# Antibody mutations against a bacterial ParB-like nuclease family protein

The antibody covered a surface built mostly from loops on its target, a bacterial ParB-like nuclease family protein. Arginines and acidic residues lay there among a few hydrophobic side chains.

Target sequence: MRKQYHLRSSLRGLLAWDVHRLIALTETQALPHVSIPLSSIRELDECFWFQDENSPPTCRAIAEHAKLIAETDLAYPLILSSDGRVMDGMHRVAKALMLGREHITAVQFTADPEPDYIGVPEDKLPY

Starting antibody variable domains: VH: EVQLVQSGAEVKKPGSSVKVSCKASGYTATSYPMSWVRQAPGQGLEWMGEIQAVLDEIYYAQKFQGRVTITADESTSTAYMELSSLRSEDTAVYYCARVDTGAGGYLEYWGQGTLVTVSS VL: NFMLTQPHSVSESPGKTVTISCTRSSGSIDSNDVQWYQQRPGSAPTTVIYFNRNRPSGVPDRFSGSIDSSSNSASLTISGLKTEDEADYYCQSVDNSAISAVFGGGTKLTVL

Predicted starting complex, target first:
Amino acid sequence: MRKQYHLRSSLRGLLAWDVHRLIALTETQALPHVSIPLSSIRELDECFWFQDENSPPTCRAIAEHAKLIAETDLAYPLILSSDGRVMDGMHRVAKALMLGREHITAVQFTADPEPDYIGVPEDKLPY
Amino acid sequence: EVQLVQSGAEVKKPGSSVKVSCKASGYTATSYPMSWVRQAPGQGLEWMGEIQAVLDEIYYAQKFQGRVTITADESTSTAYMELSSLRSEDTAVYYCARVDTGAGGYLEYWGQGTLVTVSS
Amino acid sequence: NFMLTQPHSVSESPGKTVTISCTRSSGSIDSNDVQWYQQRPGSAPTTVIYFNRNRPSGVPDRFSGSIDSSSNSASLTISGLKTEDEADYYCQSVDNSAISAVFGGGTKLTVL
Repeated sequence: MRKQYHLRSSLRGLLAWDVHRLIALTETQALPHVSIPLSSIRELDECFWFQDENSPPTCRAIAEHAKLIAETDLAYPLILSSDGRVMDGMHRVAKALMLGREHITAVQFTADPEPDYIGVPEDKLPY
Repeated sequence: EVQLVQSGAEVKKPGSSVKVSCKASGYTATSYPMSWVRQAPGQGLEWMGEIQAVLDEIYYAQKFQGRVTITADESTSTAYMELSSLRSEDTAVYYCARVDTGAGGYLEYWGQGTLVTVSS
Repeated sequence: NFMLTQPHSVSESPGKTVTISCTRSSGSIDSNDVQWYQQRPGSAPTTVIYFNRNRPSGVPDRFSGSIDSSSNSASLTISGLKTEDEADYYCQSVDNSAISAVFGGGTKLTVL
């Protein structure tokens, strides 16, 4: 399985969660599957994949994301933080939007898990 | 709906302390980082510190280290900022602000502000 | 530790475009996200731009944010100026080494 991280900036630098650990936590906590409106997903209207000048929306970058959108499986729920931020599944959100859906299946933490890493630069995170 | 409601204005004497409260509704105050920011009359915004209860951490700006205490009470969903050894220069509006968990450093929701006047 | 430097004031006519700069004194502007807050007299600040260029719900699309790595600066651009845009504007970022939030000095926008 490919390593993936959910990343956030903080006062202490980069916070990182291992997505496989997030998935396991949602299953262990038996979080209910809920249907949420796509209109509630703030990341759809944010520069989520293209956040700075080091991540420009080149034609190659767009094609790479389009491939991931085409390959993703909507049977897997999004993982949401307690305040409704997407921790995993943004390509599934994009796919649902492209298919004209108004809702998507998610699980949501009631309290966010502690990060696996705090202050570790992205290029130093374990693979 | 997330709302932050702060305690009312206060008039204080030099050398005393003030404790400003910030009650969160729509979420539990200890679940998300809370920053405190002040603004002296006619001046800019000045960050004072932040409680990150999920990480069990509290950070203070160097300028206020030793005079400011930031706390939170989960049972009442209320955060507090106490500033001691007050001087006339501490006359300001004090704001609490909830920090967004998705875009760190973003002060997404602000309280209405609390005017603290320190008069000799 | 770094500072964020903004012009003290800017002015422009209704319907025109204004740009407010925010220059980081040391380290890279790209290291941390930049937020922009609007503050009208007597009111708490409200967000007009977060994470360099995102607009909260309800903020008009005539507000935009940008980053210029070569000048080590962020900019807030307001097009189609309206008299209601007259306010103070603050940029803000994070200093991870000082473990602190950093505000710019603020810019008073006057719409003439």

All structures and binding effects described here were predicted by computer, and none was measured in a laboratory. Residues are numbered sequentially along each chain, without a standard antibody scheme. The starting antibody served as the first working design.

## 1. Heavy-chain L55F

Heavy-chain L55, in CDR-H2, only grazed target P115. Replacing it with phenylalanine gave a large predicted loss, so leucine stayed. The variant could not be placed reliably on the target; perhaps the rigid ring needed more room than this site offered.

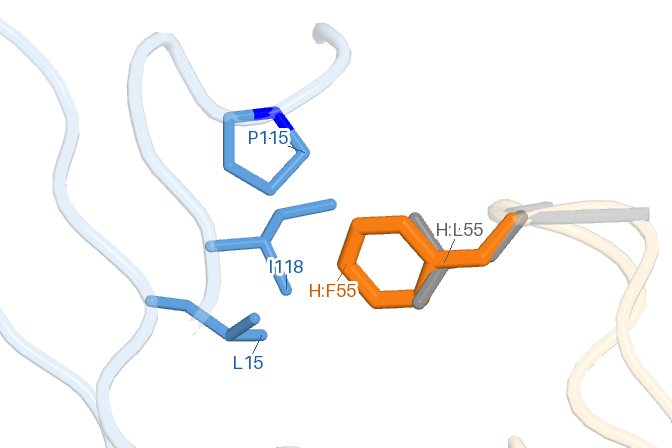
Heavy-chain L55F is overlaid on the earlier design's pose near target L15, P115 and I118, with the old side chain gray, the new one orange and target residues blue. In every panel, a dashed line is a polar contact in that particular model; the text follows the consensus of the predictions, so the two can differ.

## 2. Light-chain D33P

In CDR-L1, light-chain D33 made marginal contact with target S9. The proline variant scored far above the start and became the working design.

Proline packed against S9. In the heavy chain, T101 traded its backbone hydrogen bond to target R8 for a side-chain one and lost its bond to target D83, while G104 lost its backbone bond to S9. Better packing, a stiffer loop or removal of a charge may have outweighed those losses.

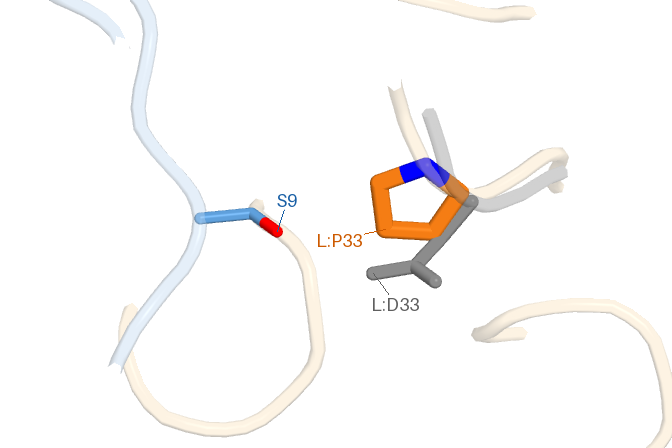
Light-chain D33P is shown beside target S9.

## 3. Light-chain N32D/P56Q

Light-chain N32, in CDR-L1, brushed target S9 and S10, whereas P56, in CDR-L2, had no lasting target contact. Together the mutations brought a large predicted loss and were dropped. Neither new residue touched the target steadily. A charge at the interface or a loosened loop could have been responsible, but the two were not separated.

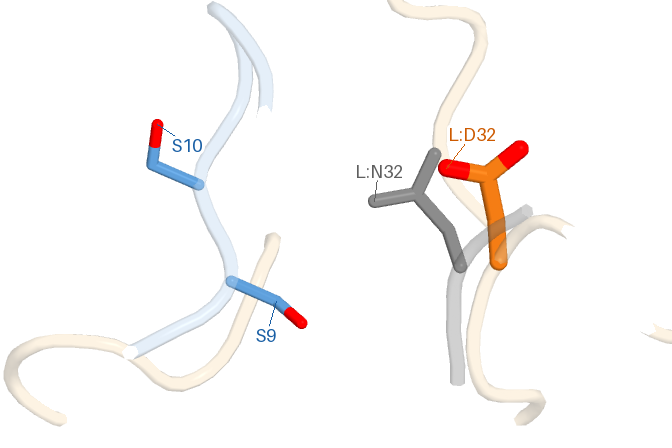
Light-chain N32D appears with target S9 and S10.

## 4. Heavy-chain Y59H/T101I

Heavy-chain Y59, in CDR-H2, lay against target L11 and R12, and T101, in CDR-H3, hydrogen-bonded to target R8. This design fell far below the working design and was set aside. No dependable pose emerged. Histidine offered a smaller ring and isoleucine lacked a hydroxyl, so either might have contributed.

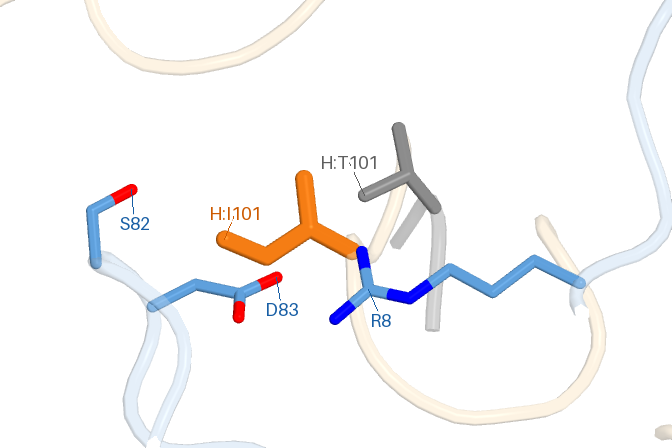
Heavy-chain T101I is laid onto the earlier pose beside target R8, S82 and D83.

## 5. Light-chain N54Y

Light-chain N54, in CDR-L2, rested on target E46 and hydrogen-bonded to the backbone of target C47. Tyrosine produced a predicted loss, and asparagine was retained.

Both contacts survived, but light-chain F51 and R53 lost their packing against target Q51 and C47, respectively. Heavy-chain T101 also exchanged its hydrogen bond to target R8 for packing and regained its bond to target D83. The bulky ring may have displaced its CDR-L2 neighbours.

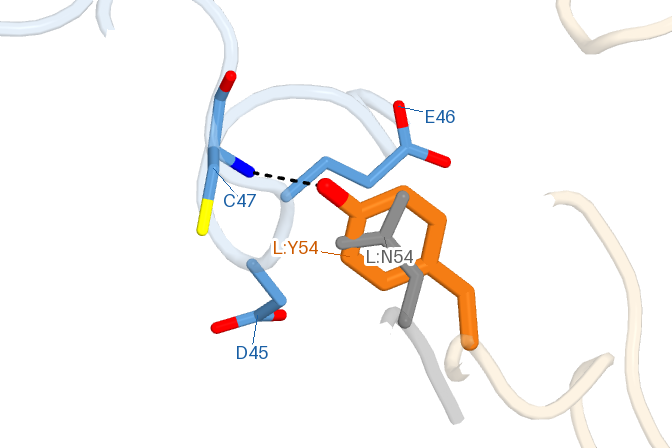
Light-chain N54Y is drawn with target D45, E46 and C47.

## 6. Heavy-chain A103G

Heavy-chain A103, in CDR-H3, scarcely reached target R85. Glycine yielded a predicted gain and joined light-chain D33P in the working design. The contacts were unchanged and did not explain the gain, although glycine may have eased backbone strain.

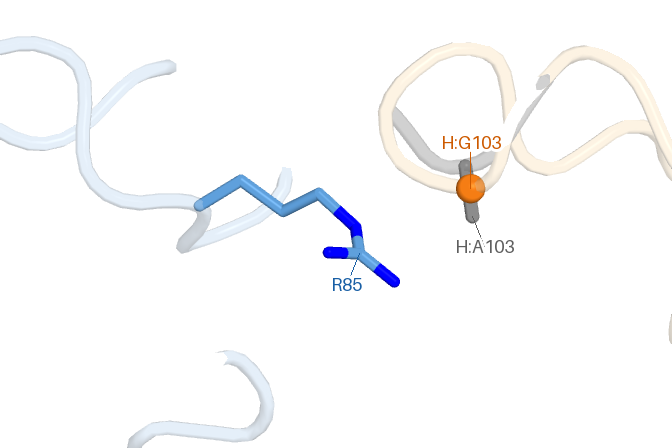
Heavy-chain A103G is shown near target R85.

## 7. Heavy-chain Y59Q/G102D

This pair replaced the heavy-chain ring lying on target L11 and R12, along with a CDR-H3 glycine that skimmed target R8 and R85. The predicted loss was large, and neither mutation was kept. The binding pose was uncertain. Lost aromatic packing was one possible cause; another was that aspartate crowded the loop despite the nearby arginines.

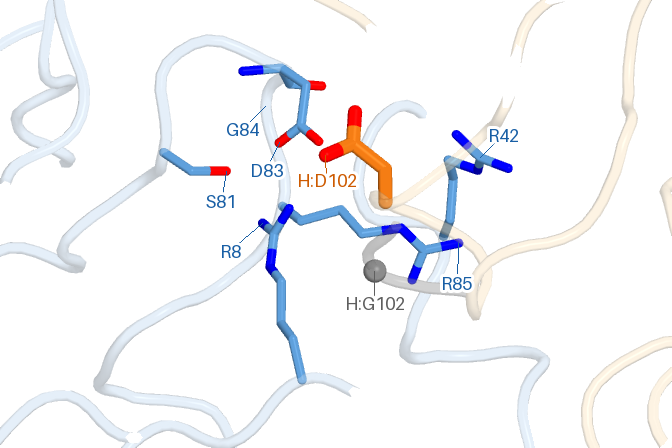
Heavy-chain G102D is overlaid on the earlier pose among target R8, R42, S81, D83, G84 and R85.

## 8. Heavy-chain E50I

Heavy-chain E50, in CDR-H2, packed against target L11. With isoleucine there, the design scored far below the working design and was discarded. It had no trustworthy pose. Although isoleucine matched leucine in hydrophobicity, its branched shape may have fitted poorly, or glutamate may have supported the surrounding antibody loops.

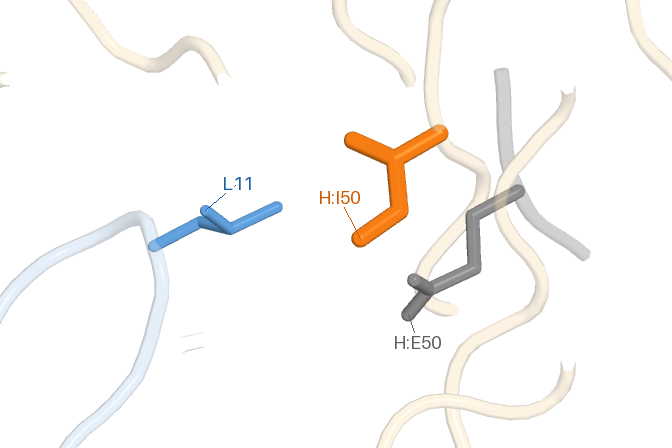
Heavy-chain E50I appears beside target L11.

## 9. Heavy-chain Y32H/D100I

Heavy-chain Y32, in CDR-H1, leaned on target D83 and hydrogen-bonded to its backbone. Heavy-chain D100, in CDR-H3, formed salt bridges with target R42 and R85 while sitting near the like charge of D83.

A large predicted loss ruled the pair out. The complex could not be modelled confidently. Isoleucine's inability to form salt bridges was a plausible cause, though histidine may have shared the blame.

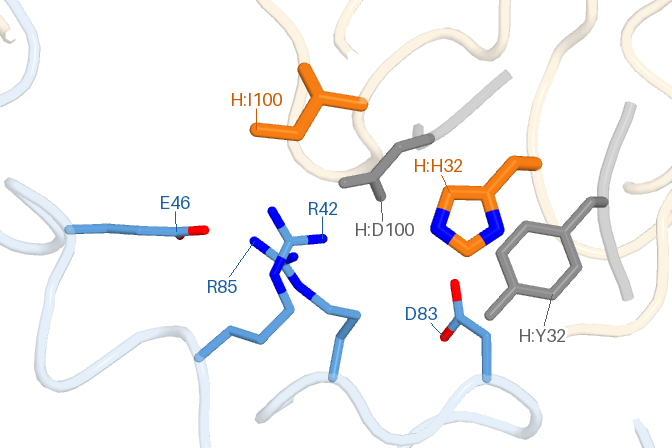
Heavy-chain Y32H/D100I is shown with target R42, E46, D83 and R85.

## 10. Heavy-chain Q52M

Heavy-chain Q52, in CDR-H2, lightly touched target L11. Methionine scored about level with it, leaving the working design unchanged.

Heavy-chain M52 packed against target L15, and heavy-chain L55 against target I118. However, heavy-chain Y32 lost its hydrogen bond to target D83, and light-chain N96 its packing on target G13. These changes apparently cancelled out.

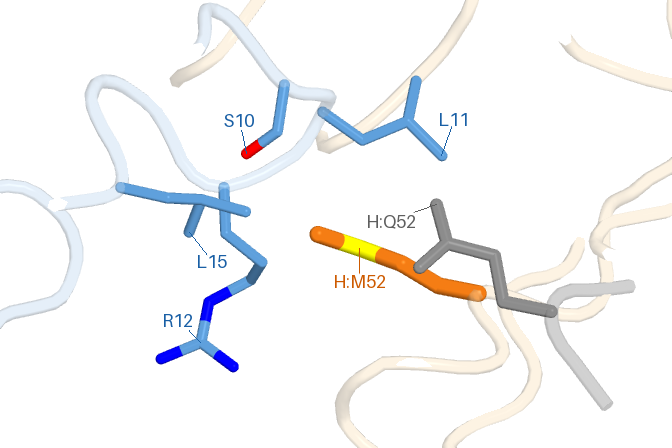
Heavy-chain Q52M is drawn near target S10, L11, R12 and L15.

## 11. Heavy-chain D100W

Here the heavy-chain aspartate bridging target R42 and R85 was changed alone. Tryptophan caused a large predicted loss and was not retained. No reliable pose was found. Together with design 9, this suggested that the arginines favored a small acidic partner, although charge and size were not tested separately.

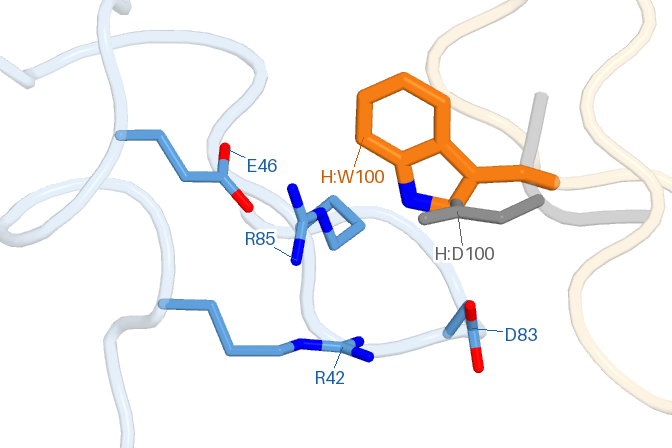
Heavy-chain D100W appears among target R42, E46, D83 and R85.

## 12. Heavy-chain Q52M/Y106T

Heavy-chain Q52 grazed target L11, and Y106, in CDR-H3, hydrogen-bonded to target R42. The double mutant scored above the working design and replaced it.

M52 only brushed target S10 and L15, and T106 made no persistent contact. Nearby, heavy-chain T101 gained packing on target R8 and a backbone-to-backbone hydrogen bond with target S9, while the heavy-chain G102 backbone bonded to target R85. Light-chain P33 and N96 lost their packing on target S9 and G13, respectively.

Because Q52M alone had been neutral, the predicted gain probably came from Y106T or from the combination. The smaller threonine may have let CDR-H3 settle closer to the target.

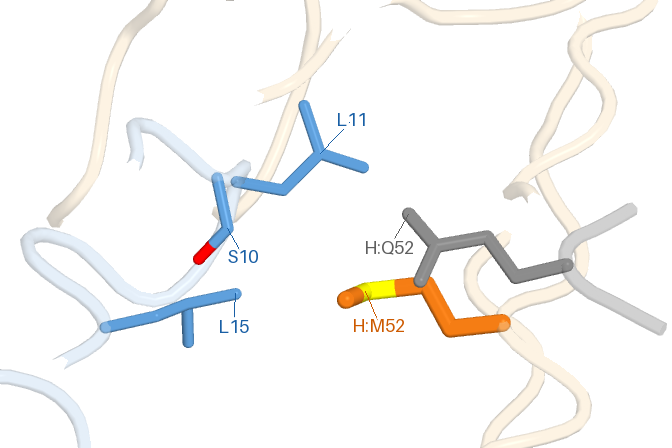
Heavy-chain Q52M is shown with target S10, L11 and L15.

## 13. Heavy-chain Y59W

Heavy-chain Y59 now hydrogen-bonded to target R12 as well as packing against L11 and R12. Tryptophan made essentially no predicted difference, and tyrosine stayed. The new ring kept the packing without the hydrogen bond, suggesting that a broad aromatic face mattered more than the hydroxyl.

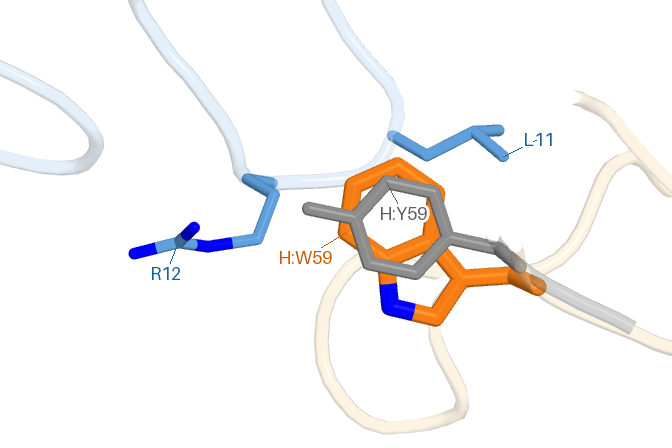
Heavy-chain Y59W is drawn beside target L11 and R12.

## 14. Light-chain Y50N

Light-chain Y50, a framework residue, both packed against and hydrogen-bonded to target E46. The asparagine variant scored below the working design and was dropped. N50 had no steady target contact, probably because it was too short. Hydrogen bonds from heavy-chain G102 to target R85 and from light-chain N54 to target C47 also disappeared.

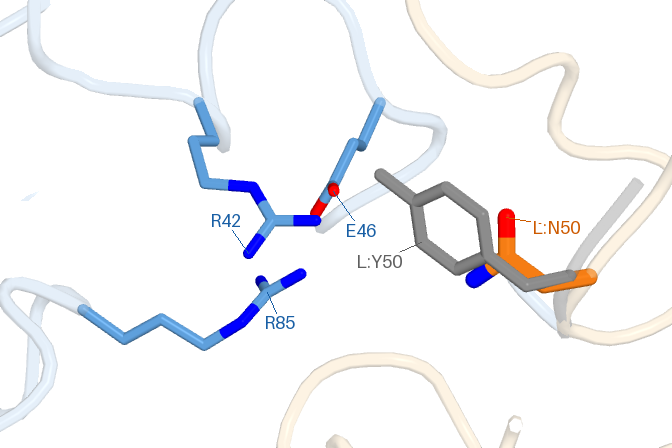
Light-chain Y50N appears with target R42, E46 and R85.

## 15. Light-chain N54D

Light-chain N54 still contacted target E46 and the C47 backbone. Aspartate, of nearly the same shape, led to a large predicted loss and was rejected. Its pose remained unresolved. The carboxylate may have repelled E46, and it lacked the amide's hydrogen-bond donor.

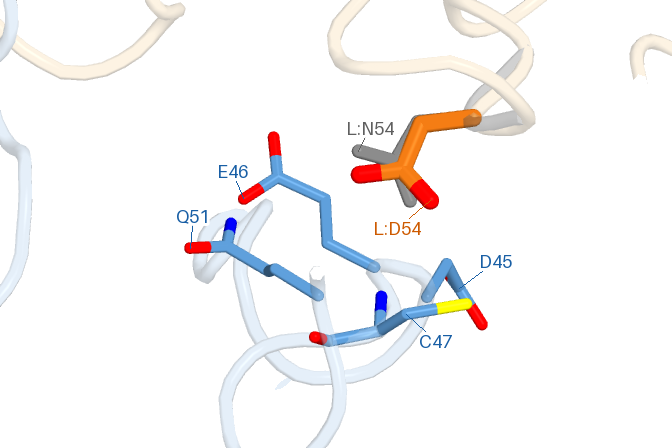
Light-chain N54D is laid onto the earlier pose near target D45, E46, C47 and Q51.

## What the predictions favored

Design 12 was the best overall, scoring far above the start with a confidently predicted interface. It carried light-chain D33P and heavy-chain Q52M/A103G/Y106T.

Final sequence: VH: EVQLVQSGAEVKKPGSSVKVSCKASGYTATSYPMSWVRQAPGQGLEWMGEIMAVLDEIYYAQKFQGRVTITADESTSTAYMELSSLRSEDTAVYYCARVDTGGGGTLEYWGQGTLVTVSS VL: NFMLTQPHSVSESPGKTVTISCTRSSGSIDSNPVQWYQQRPGSAPTTVIYFNRNRPSGVPDRFSGSIDSSSNSASLTISGLKTEDEADYYCQSVDNSAISAVFGGGTKLTVL

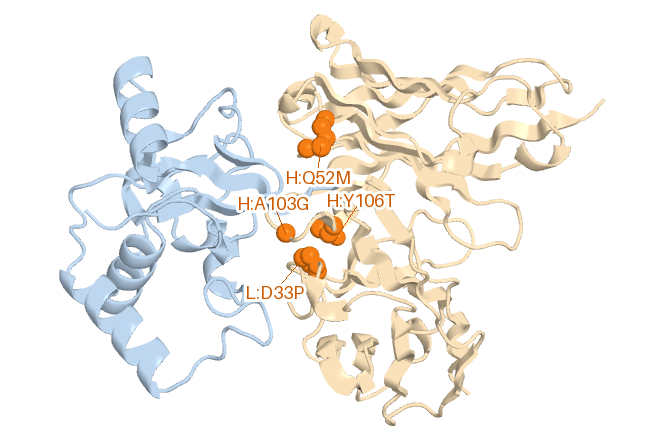
The whole final complex shows the target in pale blue, the antibody in pale orange and side chains differing from the start as orange spheres.

Around target L11 and R12, the predictions favored a large aromatic residue at heavy-chain 59 and glutamate over isoleucine at heavy-chain 50. Heavy-chain W47 and light-chain V94 and I99 completed the packing, and heavy-chain E57 paired with R12, though these were never varied.

Target R42 and R85 were best served by aspartate at heavy-chain 100. Near target E46 and C47, the preferred light-chain residues were a long-reaching tyrosine at 50 and a compact, neutral asparagine at 54.

The predicted gains came with mutations likely to shape loops: proline at light-chain 33, glycine at heavy-chain 103, and threonine at heavy-chain 106 alongside methionine at 52. The predictions argued against bulky rings at heavy-chain 55 or light-chain 54, an acid facing target E46, and hydrophobic replacements for the aspartate that bridged the target's arginines.